# Mutating a minibinder against a Corynebacterium metallo-endopeptidase

The target is an ImmA/IrrE family metallo-endopeptidase from an unclassified Corynebacterium.

Target sequence: MDLEATAENMEVKILPTPGLRDDLNAIYIHGHRVIFIQENLGPYTARSARTHELGHAHHKDEHSCSIRLERRADEWAAGALITPHDSREAEQLYGHRTGVIAWALGVTPHLVKVWRTMARTAPRKITVRN

Starting binder: MRSKEEVKRELREKFGEAAEDLFDGTVSEIKRHASDEEKKEEKLENLRNMLKALKERGPDFDLDVDEFVESVRREYSR

The two are predicted to dock like this:
Amino acid sequence: MDLEATAENMEVKILPTPGLRDDLNAIYIHGHRVIFIQENLGPYTARSARTHELGHAHHKDEHSCSIRLERRADEWAAGALITPHDSREAEQLYGHRTGVIAWALGVTPHLVKVWRTMARTAPRKITVRN
Amino acid sequence: MRSKEEVKRELREKFGEAAEDLFDGTVSEIKRHASDEEKKEEKLENLRNMLKALKERGPDFDLDVDEFVESVRREYSR
């Protein structure tokens, strides 16, 4: 996914800041349609954080989000960044450990866990009948 | 209570130039829509949400957001 093109399509600006708390990578401010992202993040963390906040933008979430809305943004980001084909291919090449898969897919281990939970409930093998 | 200039300066120090610019732009929108009550209130709410979000997620930023936003509302209510 091209995150810059996706942000432009949503009319969202992504802006750097040094000032977020150490445990936060990014925030979305809905009224302004701005994502502030913490400076100097590693590339996989930055990619995952930006996509998570774009999930809030997609769903038009306010700045104060419940656990349910945070989970929805995580699920949106995991679905945007991870495909069944790429996950299966990475597992065949490198094994199933979450950290290795996150490395192979260019995302955080957290998003791999989110994606796997989503895939566990998806009946893709069953729904291919006919 | 802090002036707009004091808040602007603190935003730049704590959250960087982009946050300062966003604050300036929001205040300018409030001023520009001073005679359009619906749009003015929308932009005042944008200002409130921005300041609350940054205060919630950044370094110590001691500001009574609601009182500050009300002072801005009064300034552009004439």
């Amino acid at each position: 996914m091209d995150l810059e093109a996706t942000a432009e399509n949503m009319e969202v600006k992504i802006l750097p800041t040094p000032g977020l708390r150490d445990d936060l990578n990014a925030i979305y401010i809905h009224g302004h349609r701005v994502i502030f992202i913490q400076e100097n993040l590693g590339p996989y963390t930055a990619r995952s954080a930006r996509t998570h906040e774009l999930g809030h933008a997609h769903h038009k979430d306010e700045h104060s989000c419940s656990i349910r809305l945070e989970r929805r943004a995580d699920e949106w980001a995991a679905g945007a960044l991870i495909t069944p084909h790429d996950s299966r291919e990475a597992e065949q090449l490198y094994g199933h450990r979450t950290g290795v898969i996150a490395w192979a897919l260019g995302v955080t281990p957290h998003l791999v866990k989110v994606w796997r939970t989503m895939a566990r409930t998806a009946p893709r093998k069953i729904t291919v009948r006919n | 209570m802090r002036s707009k200039e004091e808040v602007k300066r603190e935003l730049r120090e704590k959250f960087g130039e982009a946050a300062e610019d966003l604050f300036d732009g929001t205040v300018s929108e409030i001023k520009r829509h001073a005679s359009d009550e619906e749009k003015k209130e929308e932009k005042l709410e944008n200002l409130r949400n921005m300041l609350k979000a940054l205060k919630e997620r950044g370094p110590d930023f001691d500001l009574d957001v609601d009182e500050f936003v009300e002072s801005v509302r009064r300034e552009y209510s004439r």

Every structure and outcome here comes from computation, and no affinity has been measured.

## Leu22Trp

Leu22, in the binder's second helix, rests against the target's His32, Val34 and Phe36. With Leu22Trp, the predicted affinity of the binder for the target falls steeply. The model finds no convincing way to dock the variant, probably because an indole is too big for the space leucine fills. The starting design remains the baseline.

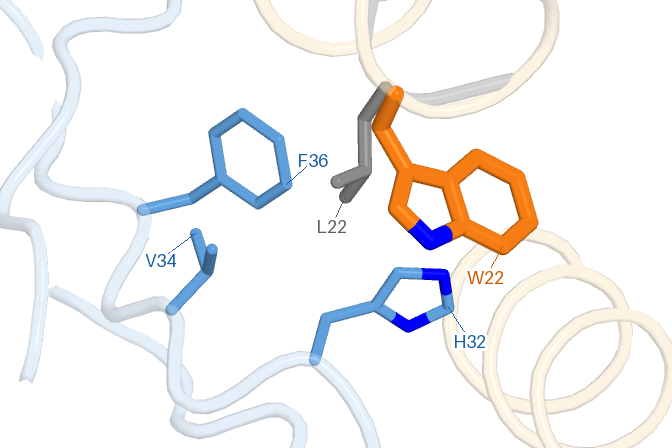
Leu22Trp laid onto the earlier pose by His32, Val34 and Phe36, with the old side chain gray, the new one orange and target residues blue. The close-ups each come from a single predicted structure, whose polar contacts are dashed; some don't hold up in repeat predictions, and the text doesn't count them.

## Phe15Gln and Leu22Ile

Phe15, in the first helix, lies against the target's Gly19 and forms a backbone hydrogen bond with its Thr17. Leu22 meets the patch just described. From what the model says, Phe15Gln with Leu22Ile likely diminishes binding a great deal. No reliable complex emerges. Either losing the ring or branching position 22 closer to the backbone could spoil the fit, and both mutations are dropped.

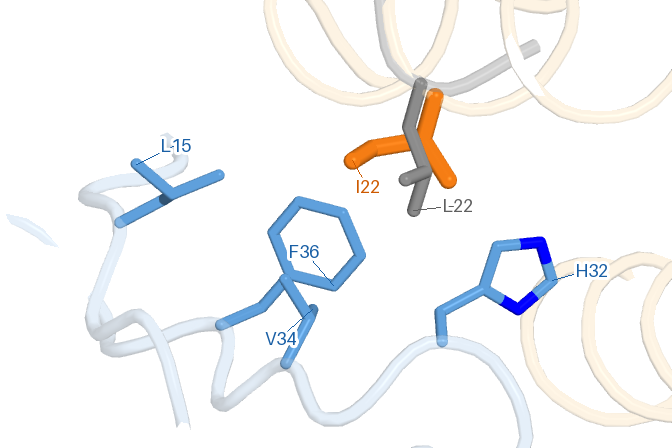
Leu22Ile beside the target's Leu15, His32, Val34 and Phe36.

## Lys14Trp

Lys14, also in the first helix, only grazes the target's Pro18 and Gly19. Lys14Trp is expected to weaken binding. The variant's placement becomes uncertain, which such light contacts do little to explain. Lysine stays.

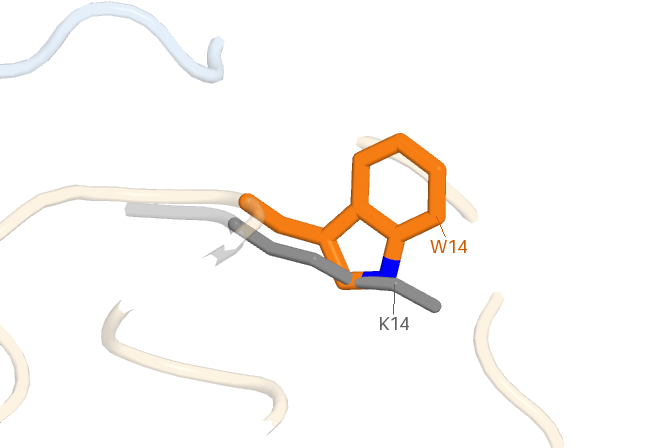
Lys14Trp, with no target residue close enough to be drawn.

## Met50Tyr

Met50, in the third helix, leans on the target's His32. With Met50Tyr, the predicted affinity rises. Tyrosine keeps that contact and also reaches the target's Ile29 and Phe36, although the binder's Leu54 loses touch with Phe36. A broad ring plausibly covers this largely nonpolar surface better than a slender methionine. This variant becomes the baseline.

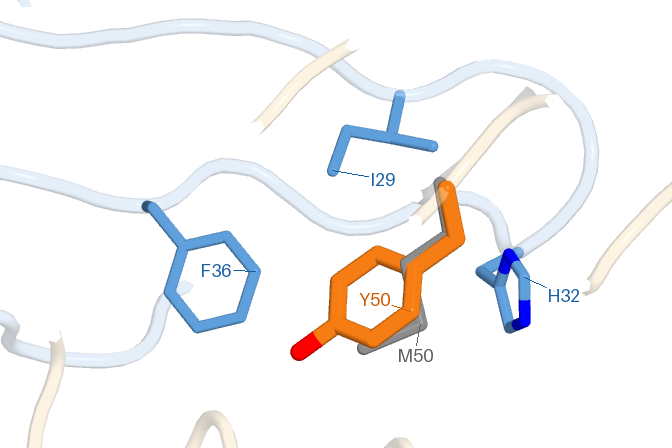
Met50Tyr with the target's Ile29, His32 and Phe36.

## Glu56Gln

Glu56, near the end of the third helix, makes a backbone hydrogen bond with the target's Arg21. From what the model says, Glu56Gln likely has no real effect on binding. Glutamine makes the same bond, which suggests that the negative charge matters little here. The baseline keeps glutamate.

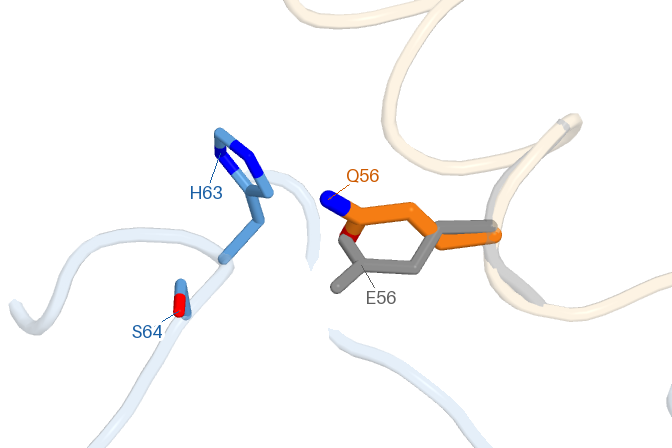
Glu56Gln near the target's His63 and Ser64.

## Arg57Leu

The binder's Arg57 pairs backbone to backbone with the target's Arg21. It also lies along the target's Leu24, Ile27 and His63, and hydrogen bonds to the His63 backbone. Arg57Leu is expected to weaken binding severely. The model cannot settle on a binding mode. Leucine's forked side chain may crowd this spot while offering no polar group in return, and the mutation is discarded.

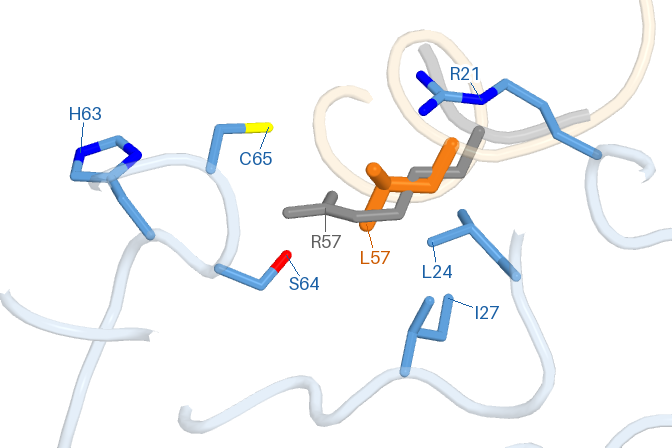
Arg57Leu among the target's Arg21, Leu24, Ile27 and His63.

## Tyr50Arg

The baseline's Tyr50 covers the target's Ile29, His32 and Phe36. With Tyr50Arg, the computed affinity drops sharply. There is no dependable complex to inspect, but burying a charged guanidinium against isoleucine and phenylalanine would probably cost more than it returns. Tyrosine stays.

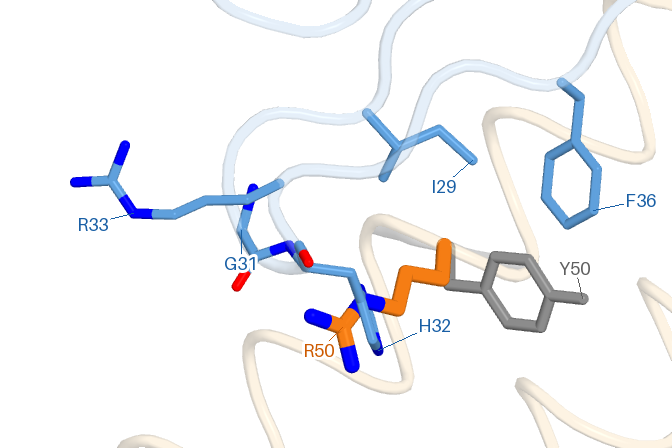
Tyr50Arg laid onto the earlier pose, near the target's Ile29, His32 and Phe36.

## Thr26Leu and Leu47Met

Thr26, in the second helix, hydrogen bonds to the target's His32, which Leu47 in the third helix just brushes. From what the model says, Thr26Leu with Leu47Met likely diminishes binding.

Leu26 still touches His32 but cannot replace the hydroxyl's bond, and Met47 makes no lasting contact. The binder's Asn46 trades contact with the target's Gly31 for a backbone hydrogen bond with His32. On the target, Ile29 picks up the binder's Ala53, while Phe36 gains Leu54 and loses Leu22. The missing threonine bond is a reasonable suspect, though neither mutation is tested alone. Neither is kept.

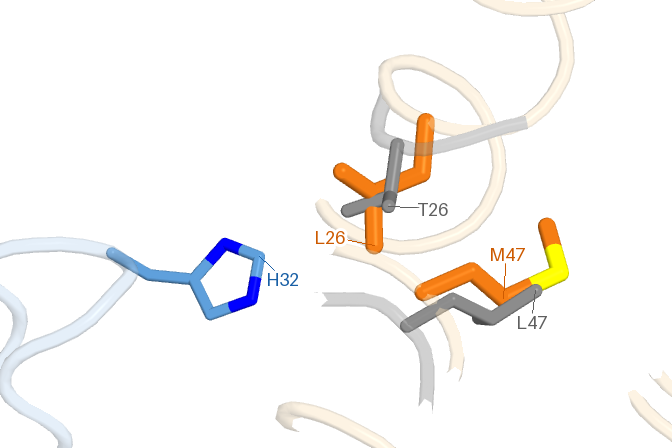
Thr26Leu and Leu47Met around the target's His32.

## Tyr50Asp

Tyr50 again starts out against the target's Ile29, His32 and Phe36. Tyr50Asp is expected to weaken binding greatly, and no trustworthy docking results. Aspartate is short as well as charged, so it probably leaves the patch uncovered while being costly to strip of water. With either charge faring badly at this position, the baseline keeps its ring.

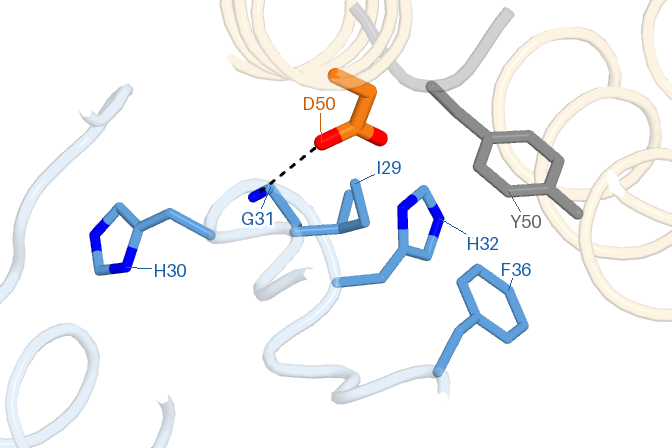
Tyr50Asp facing the target's Ile29, His32 and Phe36.

## Phe15Gln and Asn46Gln

Phe15 contacts the target's Thr17 and Gly19, while Asn46, in the third helix, sits against its Gly31. With Phe15Gln and Asn46Gln, the predicted affinity falls a long way, and the model cannot place the binder with any certainty. Both variants carrying Gln15 fare badly, hinting that the ring matters, but each includes a second mutation. The baseline is unchanged.

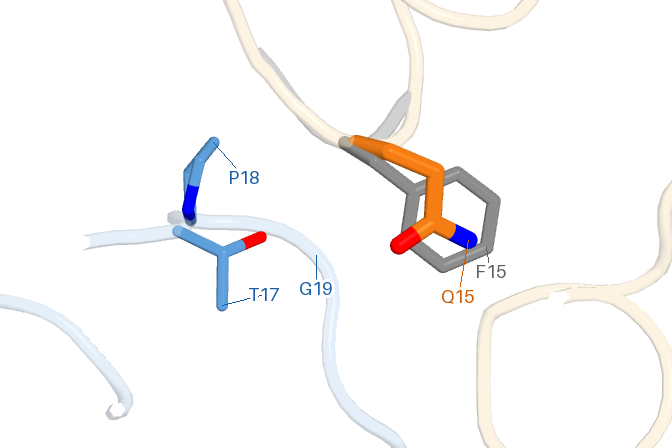
Phe15Gln beside the target's Thr17, Pro18 and Gly19.

## Arg57Ala

Arg57 holds the target's Arg21 through the backbone and extends past its Leu24 and Ile27 to His63. From what the model says, Arg57Ala likely enhances binding.

Alanine gives up Leu24 and His63 but retains the backbone bond and the Ile27 contact. Nearby, the binder's Ala53 now meets the target's Ile29, and Leu54 regains the target's Phe36. A small side chain may let the third helix seat more snugly, which would also explain why leucine does not help. This variant, carrying Tyr50 and Ala57, is the new baseline.

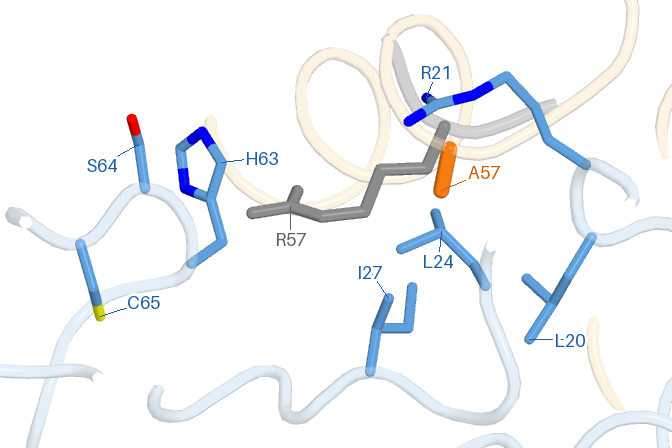
Arg57Ala with the target's Arg21, Leu24, Ile27 and His63.

## Gly58Lys

Gly58, in the loop after the third helix, skims the target's Gly19, Leu20 and Arg21. Gly58Lys is expected to weaken binding. Lysine does make contact with Gly19, so the contacts alone don't account for the decline. Glycine can adopt backbone angles that strain other residues, and this turn may need that freedom. Glycine is retained.

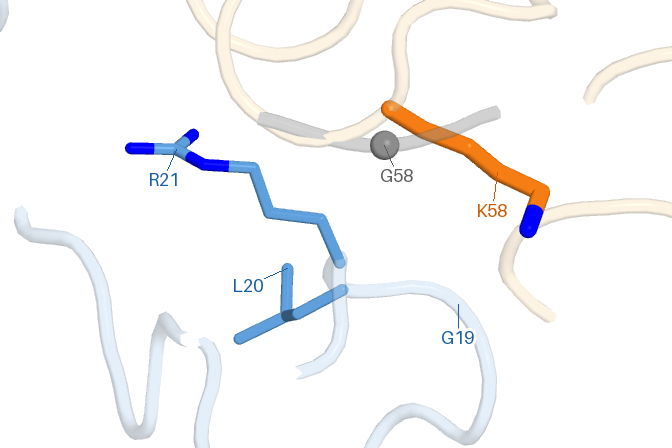
Gly58Lys next to the target's Gly19, Leu20 and Arg21.

## Leu22Ser

Leu22 fills the space beside the target's His32, Val34 and Phe36. With Leu22Ser, the modelled affinity plunges. Serine makes only glancing contact with His32, and a new contact between the binder's Leu54 and the target's Ile29 does not compensate. Taken with the tryptophan result, this suggests a site that needs a nonpolar side chain of about leucine's size. Leucine stays.

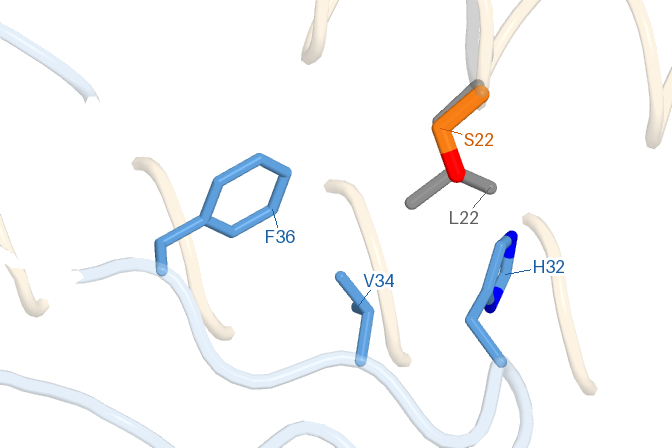
Leu22Ser opposite the target's His32, Val34 and Phe36.

## Ala57Met

The baseline's Ala57 touches the target's Ile27 and shares a backbone hydrogen bond with its Arg21. From what the model says, Ala57Met likely diminishes binding substantially.

Methionine keeps both interactions and adds the target's Leu24, so counting on extra contact would mislead here. As with leucine, nonpolar bulk may hinder the seating of the helix. The original arginine perhaps offsets part of that cost through its bond to the target's His63. Alanine remains.

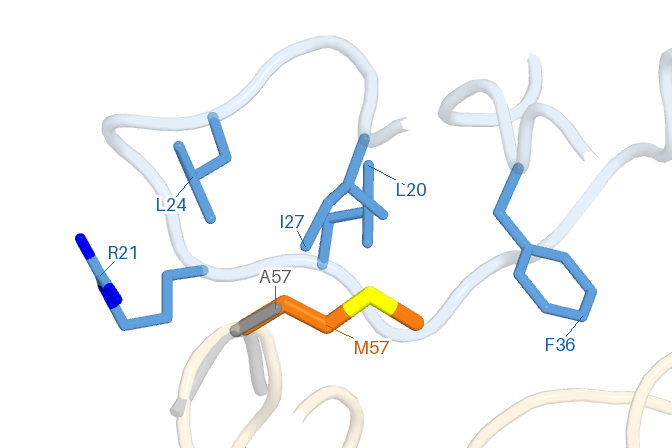
Ala57Met among the target's Leu20, Arg21, Leu24 and Ile27.

## Phe15Tyr and Leu22Gln

Phe15 sits at the target's Thr17 and Gly19, and Leu22 at its His32, Val34 and Phe36. Phe15Tyr with Leu22Gln is expected to weaken binding drastically.

The binder docks in a different way. Tyr15 moves to the target's Ile29 and His32, while Gln22 lies against its Leu20 and Arg21 and hydrogen bonds to the backbone of Gly19 and Arg21. A polar amide may be unable to anchor the original arrangement, though the tyrosine could contribute too. Both mutations are set aside.

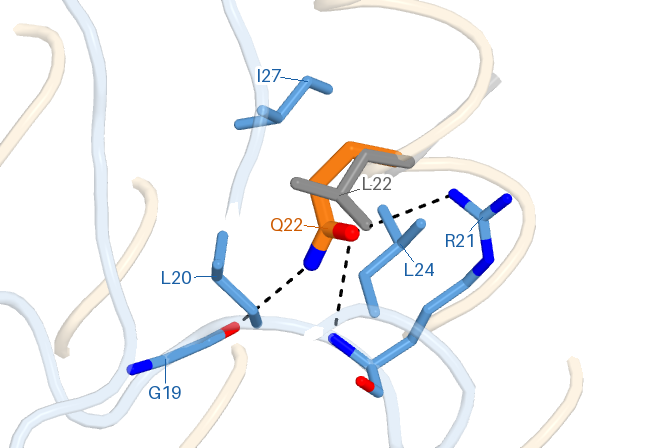
Leu22Gln near the target's Gly19, Leu20 and Arg21, with the old binder laid onto the new pose.

## Leu22Tyr and Ala57Leu

Leu22 contacts the target's His32, Val34 and Phe36, and Ala57 its Arg21 and Ile27. With Leu22Tyr and Ala57Leu, the predicted affinity collapses, and no credible complex forms in the model. Each mutation echoes an earlier setback, a large ring at 22 and leucine at 57, so crowding at either site could be responsible. The baseline stands.

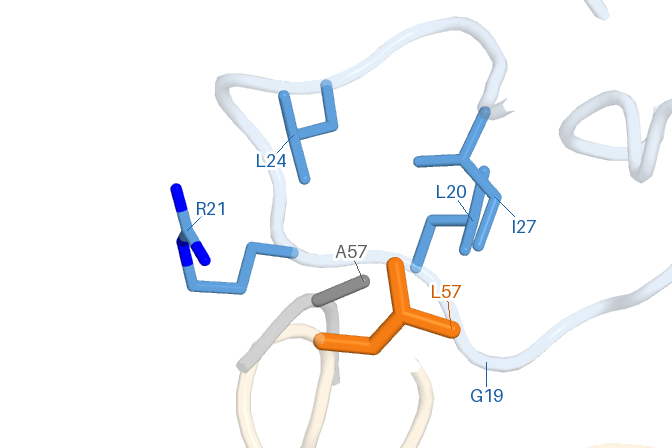
Ala57Leu laid onto the earlier pose, by the target's Arg21, Leu24 and Ile27.

## Phe15Met and Leu54Tyr

Phe15 lies along the target's Thr17 and Gly19, and Leu54, in the third helix, meets its Phe36. From what the model says, Phe15Met with Leu54Tyr likely diminishes binding by a wide margin. Met15 preserves the contacts of phenylalanine, whereas Tyr54 has no stable hold on the target. That points toward a poor fit at 54 without clearing the methionine. Neither is carried forward.

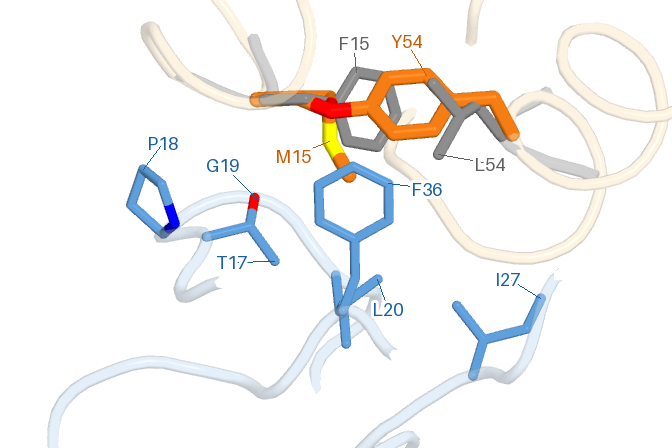
Phe15Met and Leu54Tyr with the target's Thr17, Gly19, Ile27 and Phe36.

## Asn46Gly and Leu54Asn

Asn46 rests on the target's Gly31 and Leu54 on its Phe36. Asn46Gly with Leu54Asn is expected to weaken binding heavily. The model offers no firm placement for this variant. Glycine tends to destabilize helices, and asparagine is a poor partner for a phenyl ring, so either may be at fault. Both are left behind.

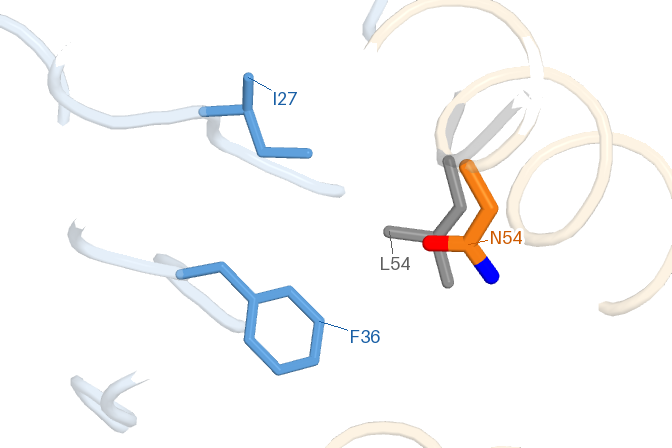
Leu54Asn laid onto the earlier pose, near the target's Ile27 and Phe36.

## Glu56Met and Pro59Gln

Glu56 has its backbone hydrogen bond with the target's Arg21, while Pro59, in the following loop, makes only faint contact with the target's Gly19. With Glu56Met and Pro59Gln, the predicted affinity rises.

Met56 keeps the Arg21 bond and also leans on the target's His63. Gln59 and Lys14 each gain a backbone-to-backbone hydrogen bond with Gly19, while the binder's Asn46 leaves the target's Gly31. Unlike proline, glutamine has a backbone NH to donate, which may help secure the target's loop. Methionine's added contact may help as well, and the credit cannot be divided. Both mutations join the baseline.

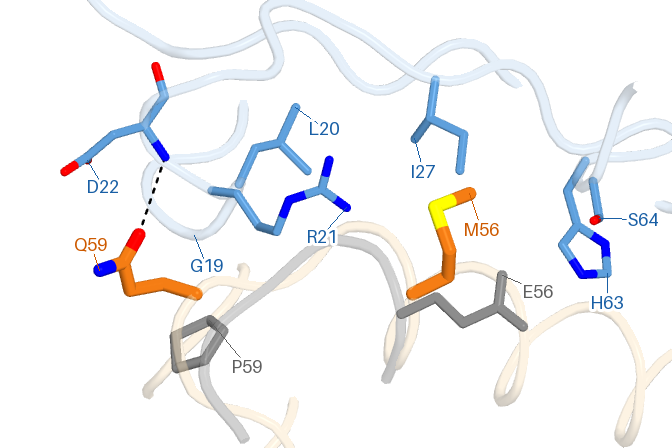
Glu56Met and Pro59Gln with the target's Gly19, Arg21 and His63.

## The final design and what the target favors

The best design combines Met50Tyr, Glu56Met, Arg57Ala and Pro59Gln. It is predicted to bind far better than the starting design, with a confidently modelled interface.

Final binder: MRSKEEVKRELREKFGEAAEDLFDGTVSEIKRHASDEEKKEEKLENLRNYLKALKMAGQDFDLDVDEFVESVRREYSR

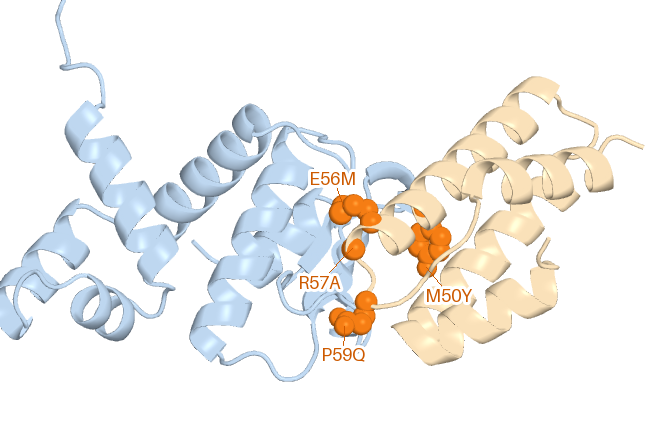
The final complex, with the target pale blue, the binder pale orange and the side chains that differ from the start as orange spheres.

The predictions favor well-fitted, uncharged side chains over the target's Ile29, His32, Val34 and Phe36. On the binder, that means leucine at 22 and tyrosine at 50, with Ala19, Ala53 and Leu54 alongside and Thr26 hydrogen bonding to the target's His32. The case for Leu54 and Thr26 is softer, since they change only in pairs.

Along the target's stretch from Thr17 to Arg21, the predictions favor backbone hydrogen bonds, made by binder positions 14, 15, 56, 57 and 59. Alanine does best at 57 and glycine beats lysine at 58. Met56 and Gln59 are favored as a pair, and no variant replacing Phe15 improves on it.

The changes to avoid, by these predictions, are large rings or polar residues at binder position 22, a charge at 50, tryptophan at 14 and bulky hydrophobic side chains at 57.